# A nanobody interface with ribosomal protein uS15

The starting design is a 122-residue nanobody directed at bacterial uS15, a protein of the small ribosomal subunit. All structures and binding effects here are computed, not measured, and may be mistaken.

Target sequence: MLTQKAKEKVIEQHKIHETDSGSSEVQVALLSEEILRLISHLKKHPKDFSSKRGLLRQVAKRRTLLAYLKHESPKRYVALAKKLGIKAA

Starting design: QVQLQESGGGSVQAGGSLKLSCAASGRVPPTLIMGWFRQAPGQDREFVATIFYFGLANYADSVKGRFTISRDNAKNTGYLQMNSLKPEDTAVYYCAAIRGYDYRGVSGVDYWGQGTQVTVSS

Modelled complex:
């Protein structure tokens, strides 16, 4: 679970304008941070199968958000994918 | 255009529970943030909770630990489980939908429901 301070940091780094706290870019970035924390947790606790299922669900949701951004704005999609190190398609 | 319909309001004794629902219809993108705001008599409408598509939630301090927001993405429906209700929770509760900007402020809400009354008696 992301702390409020961690959420604020991610929002500041990915906002597309001053008041943006929930755009596609911000949402994908927040979800990516959660995915990274789940991956790190599973390295320490590889038998936590509940968290492994949660990771897989979150990865699928990130794919859905990215597909939506790609459809709405291919230029923003490519920029975000590059910034986060995610495969651009 | 998104349309929102609340249900589940009513009257309950202090300490009781209620569950609100909000069905979203129309063109509902996966980036849509769902939430709840409330307005007590004579007060401004205030933030209660929001939830992202992927399940990350935010709560007002006054409800944290007592209220739980959730959403069913397949049904485009959000829920607010309200436990340990207090008389000060009495308000009209509004479902809110936000397309991606300023999800904690009233001015950031793009779509509102009609509201559902919650009354908590001491």

Residues are numbered sequentially along each chain, without an antibody numbering scheme. The binder covers a helical surface and an adjoining loop. In CDR1, Pro29, Pro30 and Thr31 gather around target Tyr68. In CDR2, Phe52, Tyr53 and Phe54 lie across the helices bearing target Gln27, Leu30, Leu31, Lys61 and Leu65. CDR3 makes backbone hydrogen bonds along target residues 21–23. Each variant is made from the running best and compared with it.

## CDR3 and the flanking contacts

The variant combining P30R in CDR1 with D102T and Y103L in CDR3 ranks far worse. Pro30 rests against target Thr64 and Tyr68, while Asp102 and Tyr103 form backbone hydrogen bonds with target Ser21. Replacing proline may loosen CDR1, but the variant has no reliable pose, and the three effects cannot be separated.

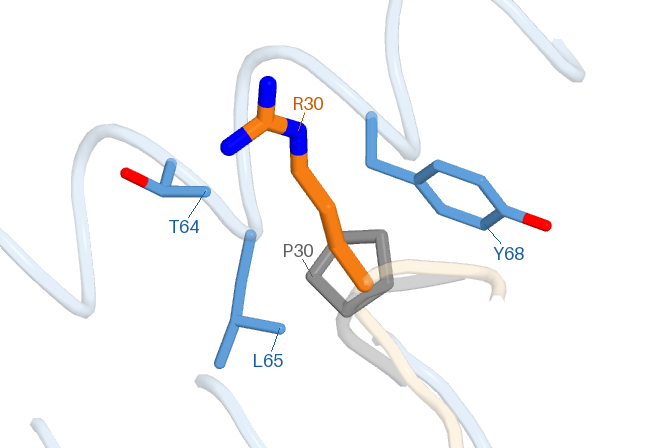
P30R near target Thr64, Leu65 and Tyr68, with the old side chain gray, the new one orange and target residues blue. These views use one predicted model apiece and draw its polar contacts as dashes; the text counts only contacts that most of the models share.

With Y103H alone, predicted affinity is essentially unchanged. Histidine only grazes target Ser21, giving up the tyrosine's packing and backbone bond, while binder Pro30 gains contact with target Leu65. Tyr103 appears dispensable here, but the starting design remains the running best.

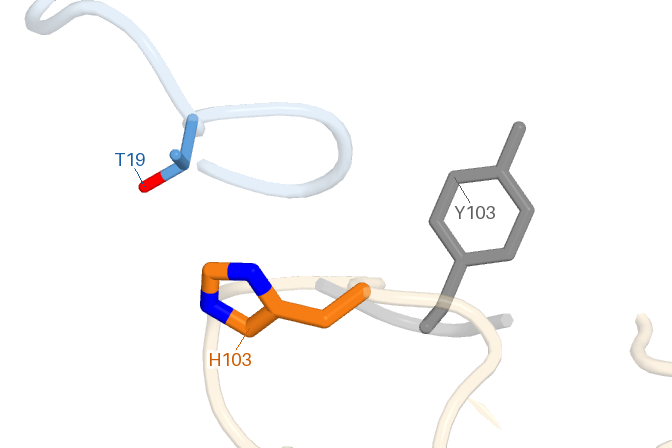
Y103H near target Thr19, with the old binder superposed on the new pose.

Together, L56V, G100S and Y103D are predicted to make binding much weaker. Leu56 in CDR2 lies against target Lys7 and Leu30, Gly100 pairs its backbone with target Gly22 and Ser23, and Tyr103 meets target Ser21. A shorter hydrophobic side chain, a less flexible backbone or the added charge could each contribute; no dependable pose emerges to distinguish them.

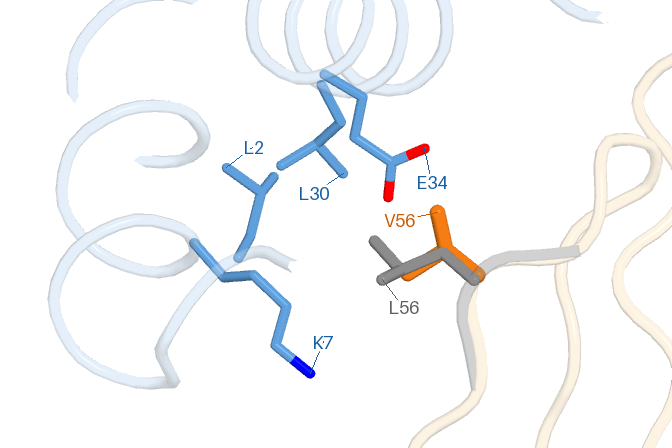
L56V near target Lys7, Leu30 and Glu34, with the variant overlaid on the earlier pose.

## CDR1 and the helical face

T31S, in CDR1, ranks better and becomes the running best. Serine keeps threonine's packing on target Ser24 and Tyr68 and its backbone bond with Gln27, and adds one with Ser23. Binder Arg99 also gains backbone bonds with target Ser23. Removing a methyl group while keeping the hydroxyl plausibly lets both loops settle more closely.

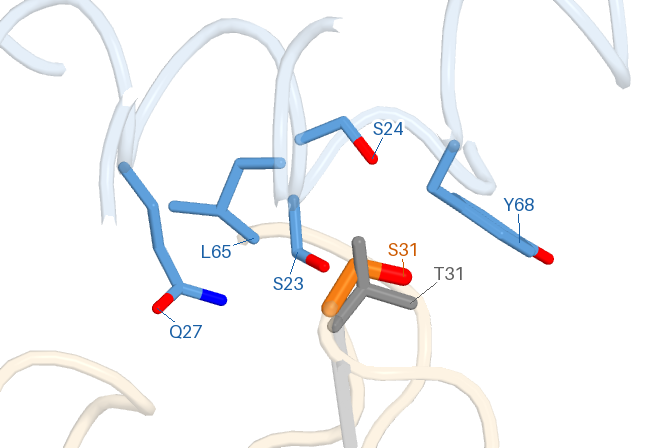
T31S among target Ser23, Ser24, Gln27, Leu65 and Tyr68.

Predicted affinity is much lower for S31N combined with R99D and G108D in CDR3. Ser31 and Arg99 both bond to target Ser23, whereas Gly108 has no persistent target contact. Asparagine may crowd the site, and the new aspartates may be unwelcome near target Asp20, but the pose is too uncertain to test either idea.

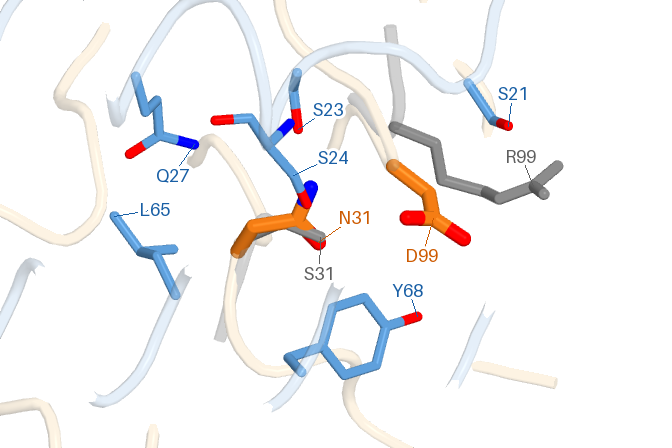
S31N and R99D near target Ser21, Ser23, Gln27 and Tyr68, overlaid on the earlier pose.

The combination of Y53G in CDR2 with R99K and R104H in CDR3 is far inferior by the score. Tyr53 covers target Lys61, Thr64 and Leu65, Arg99 bonds to Ser23, and Arg104 merely brushes Gln4 and Glu8. No reliable pose remains. Loss of the tyrosine ring is a plausible cause, though it is not isolated.

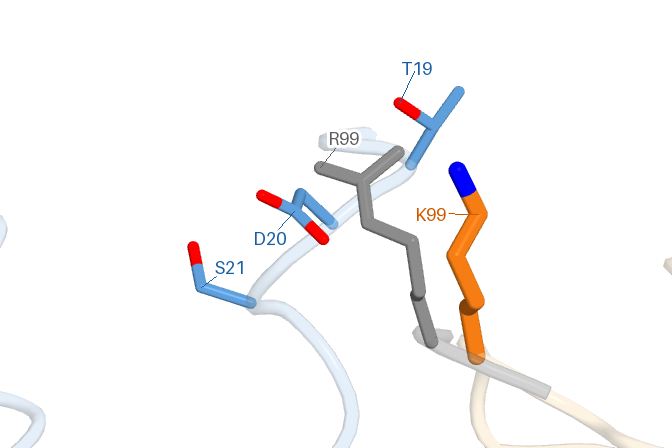
R99K beside target Thr19, Asp20 and Ser21.

## CDR2 and the neighbouring loops

The F54L variant is predicted to bind much more weakly. Phe54 in CDR2 spans target Gln27, Leu30, Leu31 and Lys61, with a backbone bond to Gln58. Leucine retains packing on the first three but loses it on Lys61, and its backbone bonds go to Gln27 and Lys61 instead. Binder Ala57 and Arg99 each lose a backbone bond, although Tyr101 gains contacts with target His17. The patch seems to need a broad ring as well as hydrophobicity.

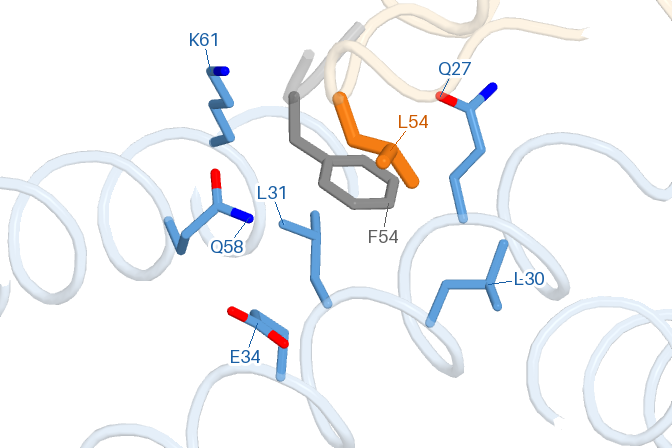
F54L among target Gln27, Leu30, Leu31, Gln58 and Lys61.

On its own, L56V ranks far worse. Leu56 in CDR2 packs against target Lys7, whereas valine only skims Lys7 and Glu34. Leucine's extra reach probably matters, although so small a contact change does not fully explain the drop. This mutation may also have contributed to the earlier triple variant's result.

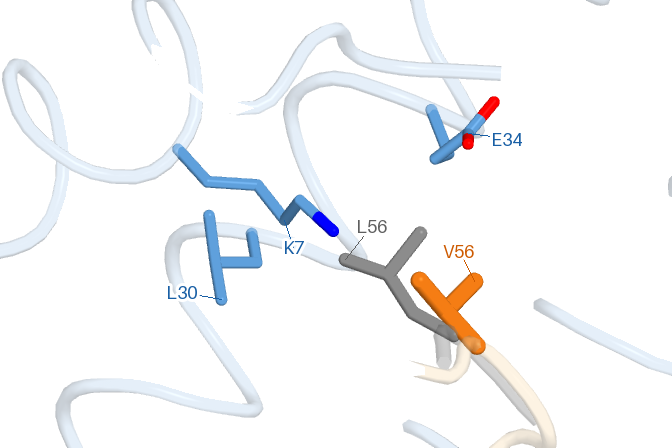
L56V near target Lys7, Leu30 and Glu34.

## The target loop and the helices beside it

With R99Q, G100N and Y101S in CDR3, predicted affinity is higher, and all three are carried into the running best. Arg99's backbone bonds with target Ser23 give way to Gln99 packing on Thr19 and pairing with the Ser21 backbone. Tyr101 lies against target Ile11 and Lys15; Ser101 instead pairs with the Ser21 backbone and touches Gly22 and Val26. Asn100, like the glycine, makes only glancing contact, and binder Ile33 gains packing on target Gln27. Neutral polar side chains may help CDR3 follow the target loop, but the credit belongs to the set.

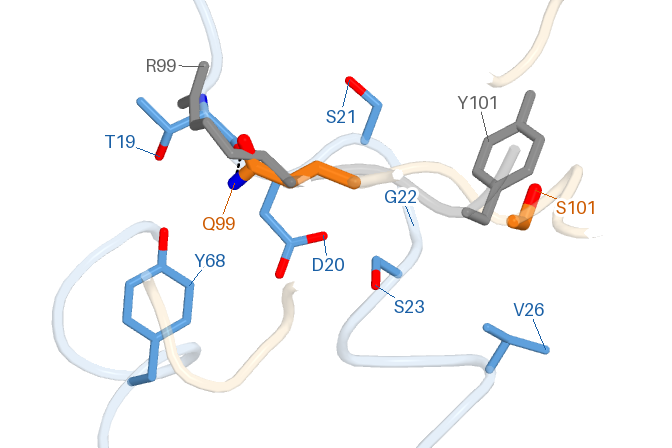
Y101S and R99Q beside target Thr19, Ser21, Gly22 and Val26.

P29Y, F54N and Y103I, one in each CDR, together rank much worse. Pro29 contacts target Tyr68, Phe54 covers Leu30 and Leu31, and Tyr103 now rests on Val26. The new pose is unresolved. Polar asparagine would suit the leucine patch poorly, but the other mutations may share responsibility.

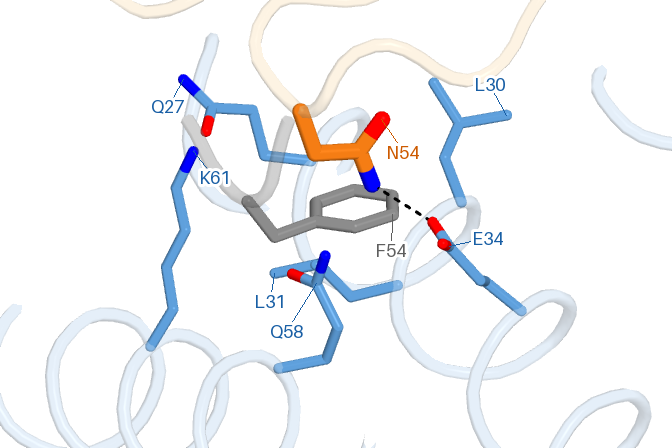
F54N near target Gln27, Leu30, Leu31 and Lys61.

S31G gives a variant predicted to bind far more weakly. In the running best, Ser31 hydrogen-bonds to target Asp20, packs on Ser24 and Tyr68, and has backbone bonds with Ser23 and Gln27. Glycine keeps only the Gln27 bond, and contacts shift at binder Ile33, Asn100 and Ser101. Smaller is therefore not always better: this CDR1 site appears to favor a compact side chain bearing a hydroxyl.

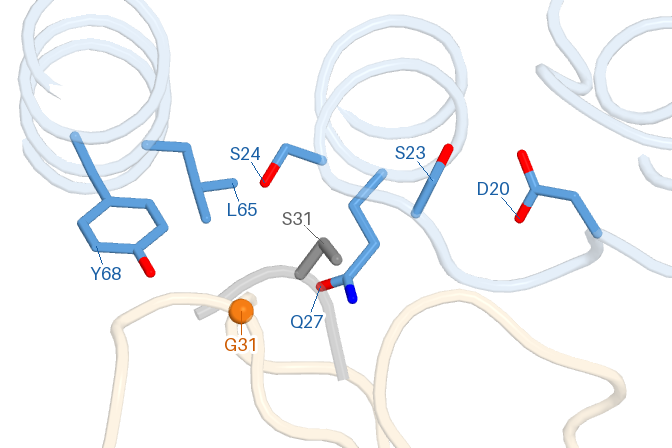
S31G among target Asp20, Ser23, Ser24, Gln27 and Tyr68.

Combining P30S with the reversions N100G and S101Y sharply lowers predicted affinity. Pro30 sits on target Thr64 and Tyr68, Asn100 grazes residues 21–23, and Ser101 lies against Ser21, Gly22 and Val26. Tyrosine may not fit the rearranged CDR3, or CDR1 may need its proline; without a trustworthy pose, both remain possible.

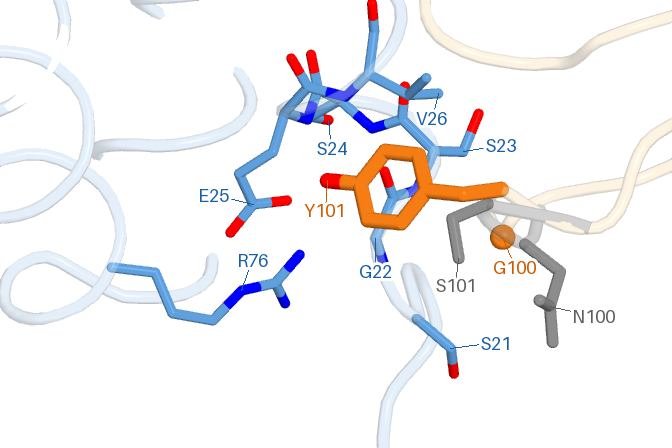
S101Y and N100G near target Ser21, Gly22, Ser23 and Val26, overlaid on the earlier pose.

## Around target Gln27 and Lys61

Y53W is far inferior by the score. Tyr53 in CDR2 packs on target Lys61, Thr64 and Leu65 and makes a backbone bond with Gln27, while tryptophan yields no well-defined pose. Aromatic character alone seems insufficient, perhaps because the larger indole does not fit the space.

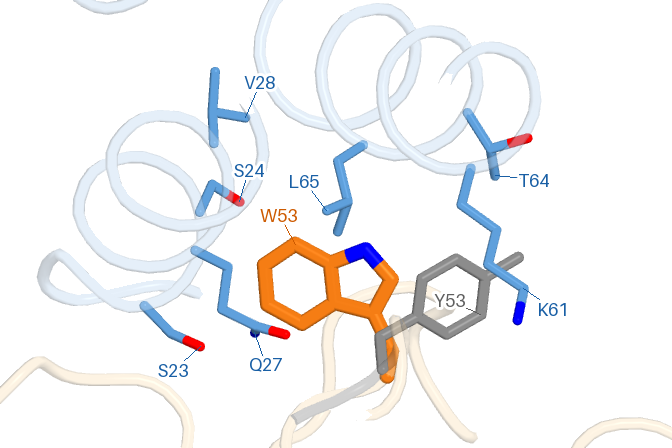
Y53W near target Gln27, Lys61, Thr64 and Leu65, overlaid on the earlier pose.

For I33A in CDR1, predicted affinity is much lower. Ile33 packs on target Gln27, whereas alanine makes no lasting contact. The binder shifts: Ser31 loses contacts with target Ser23 and Ser24, and Tyr53 loses its Gln27 bond, despite new contacts from Phe52, Gln99 and Asn100. Isoleucine's bulk probably braces the neighbouring loops.

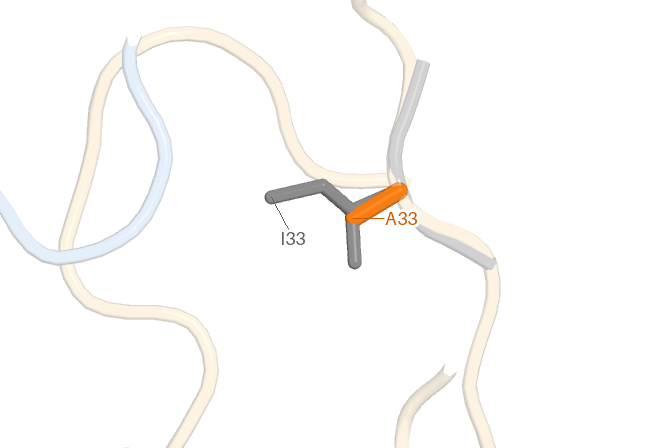
I33A with the old binder superposed on the new pose and no target residue near enough to draw.

The Y53R variant ranks far worse. It replaces the ring lying on target Lys61, Thr64 and Leu65 with a flexible cation, and no reliable pose is found. Repulsion from Lys61 is possible, but the tryptophan result suggests that shape matters here too.

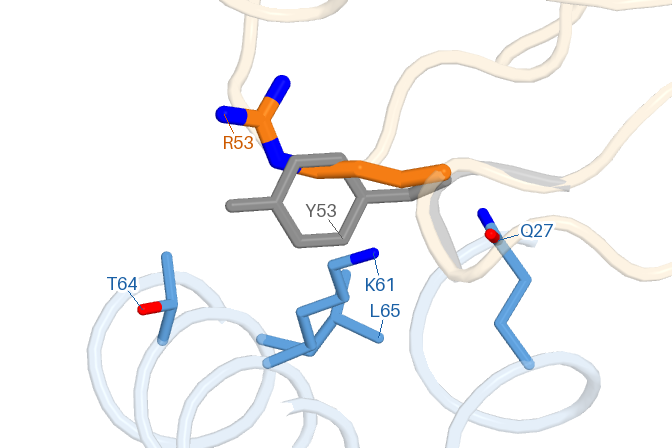
Y53R near target Gln27, Lys61, Thr64 and Leu65, overlaid on the earlier pose.

With F52L in CDR2, the binder is predicted to bind more weakly. Phe52 reaches target Gln27 and Leu30, while leucine reaches only Gln27. The pose moves, binder Ile33 trades Gln27 for Gly22, and Ser31 and Ser101 each lose a backbone bond. The ring likely helps set the binder's orientation.

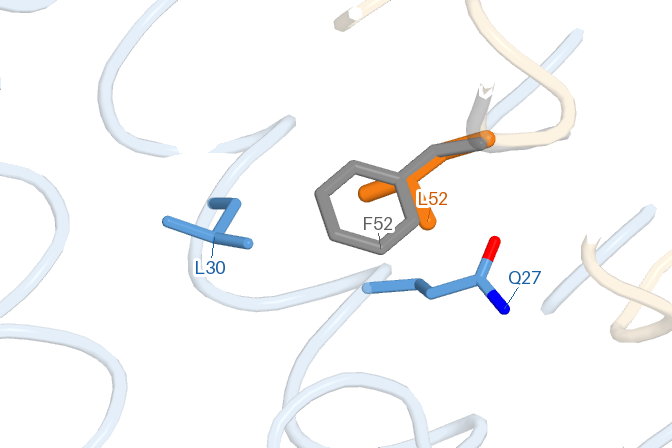
F52L beside target Gln27 and Leu30, with the old binder superposed on the new pose.

F54K brings a large fall in predicted affinity. The ring covering target Leu30, Leu31 and Lys61 becomes a charged chain, leaving the pose undetermined. Lysine would cover the leucines poorly and approach a like charge, consistent with the preference for a nonpolar ring inferred from F54L.

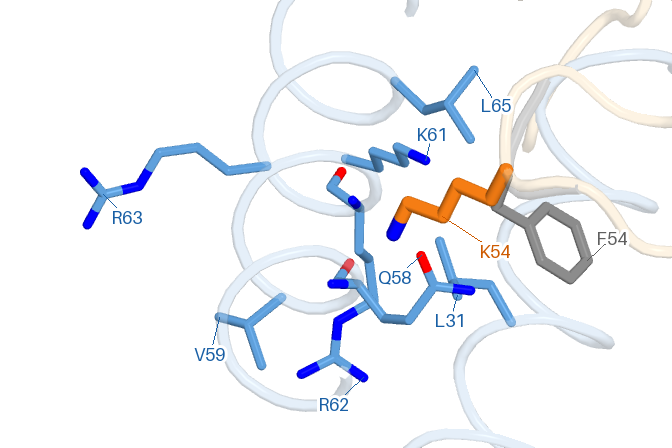
F54K near target Leu31, Gln58, Lys61 and Arg62, overlaid on the earlier pose.

## What the target favors

The best design overall carries T31S, R99Q, G100N and Y101S. It ranks far better than the start, and its interface is predicted with confidence.

Final design: QVQLQESGGGSVQAGGSLKLSCAASGRVPPSLIMGWFRQAPGQDREFVATIFYFGLANYADSVKGRFTISRDNAKNTGYLQMNSLKPEDTAVYYCAAIQNSDYRGVSGVDYWGQGTQVTVSS

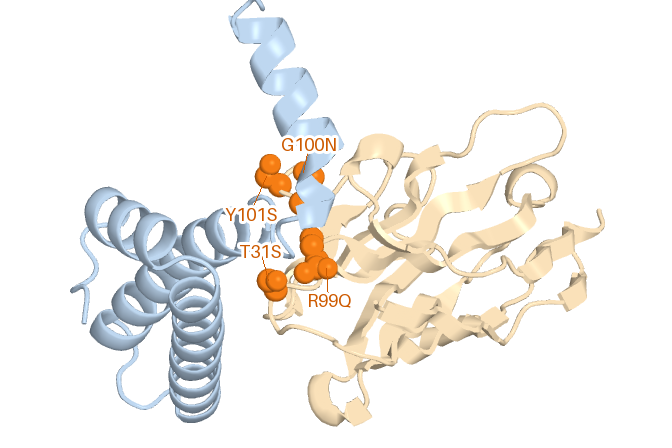
The final complex, with the target pale blue, the binder pale orange and side chains that differ from the start as orange spheres.

The predictions favor an aromatic CDR2, with Phe52 on target Gln27 and Leu30, Tyr53 on Lys61, Thr64 and Leu65, and Phe54 across Leu30 and Leu31, flanked by leucine at binder position 56. In CDR1 they favor a small hydroxyl side chain at 31 and isoleucine's bulk at 33. Pro29 and Pro30 pack on target Tyr68, though neither is tested alone. In CDR3, the neutral polar set Gln99, Asn100 and Ser101 is favored, with backbone pairing to target Ser21, while position 103 tolerates histidine in the starting design.

The changes to avoid, by these predictions, are shortening the hydrophobic side chains at binder positions 33, 52, 54 and 56, removing the side chain at 31, enlarging the ring at 53, and placing positive charge at 53 or 54 beside target Lys61.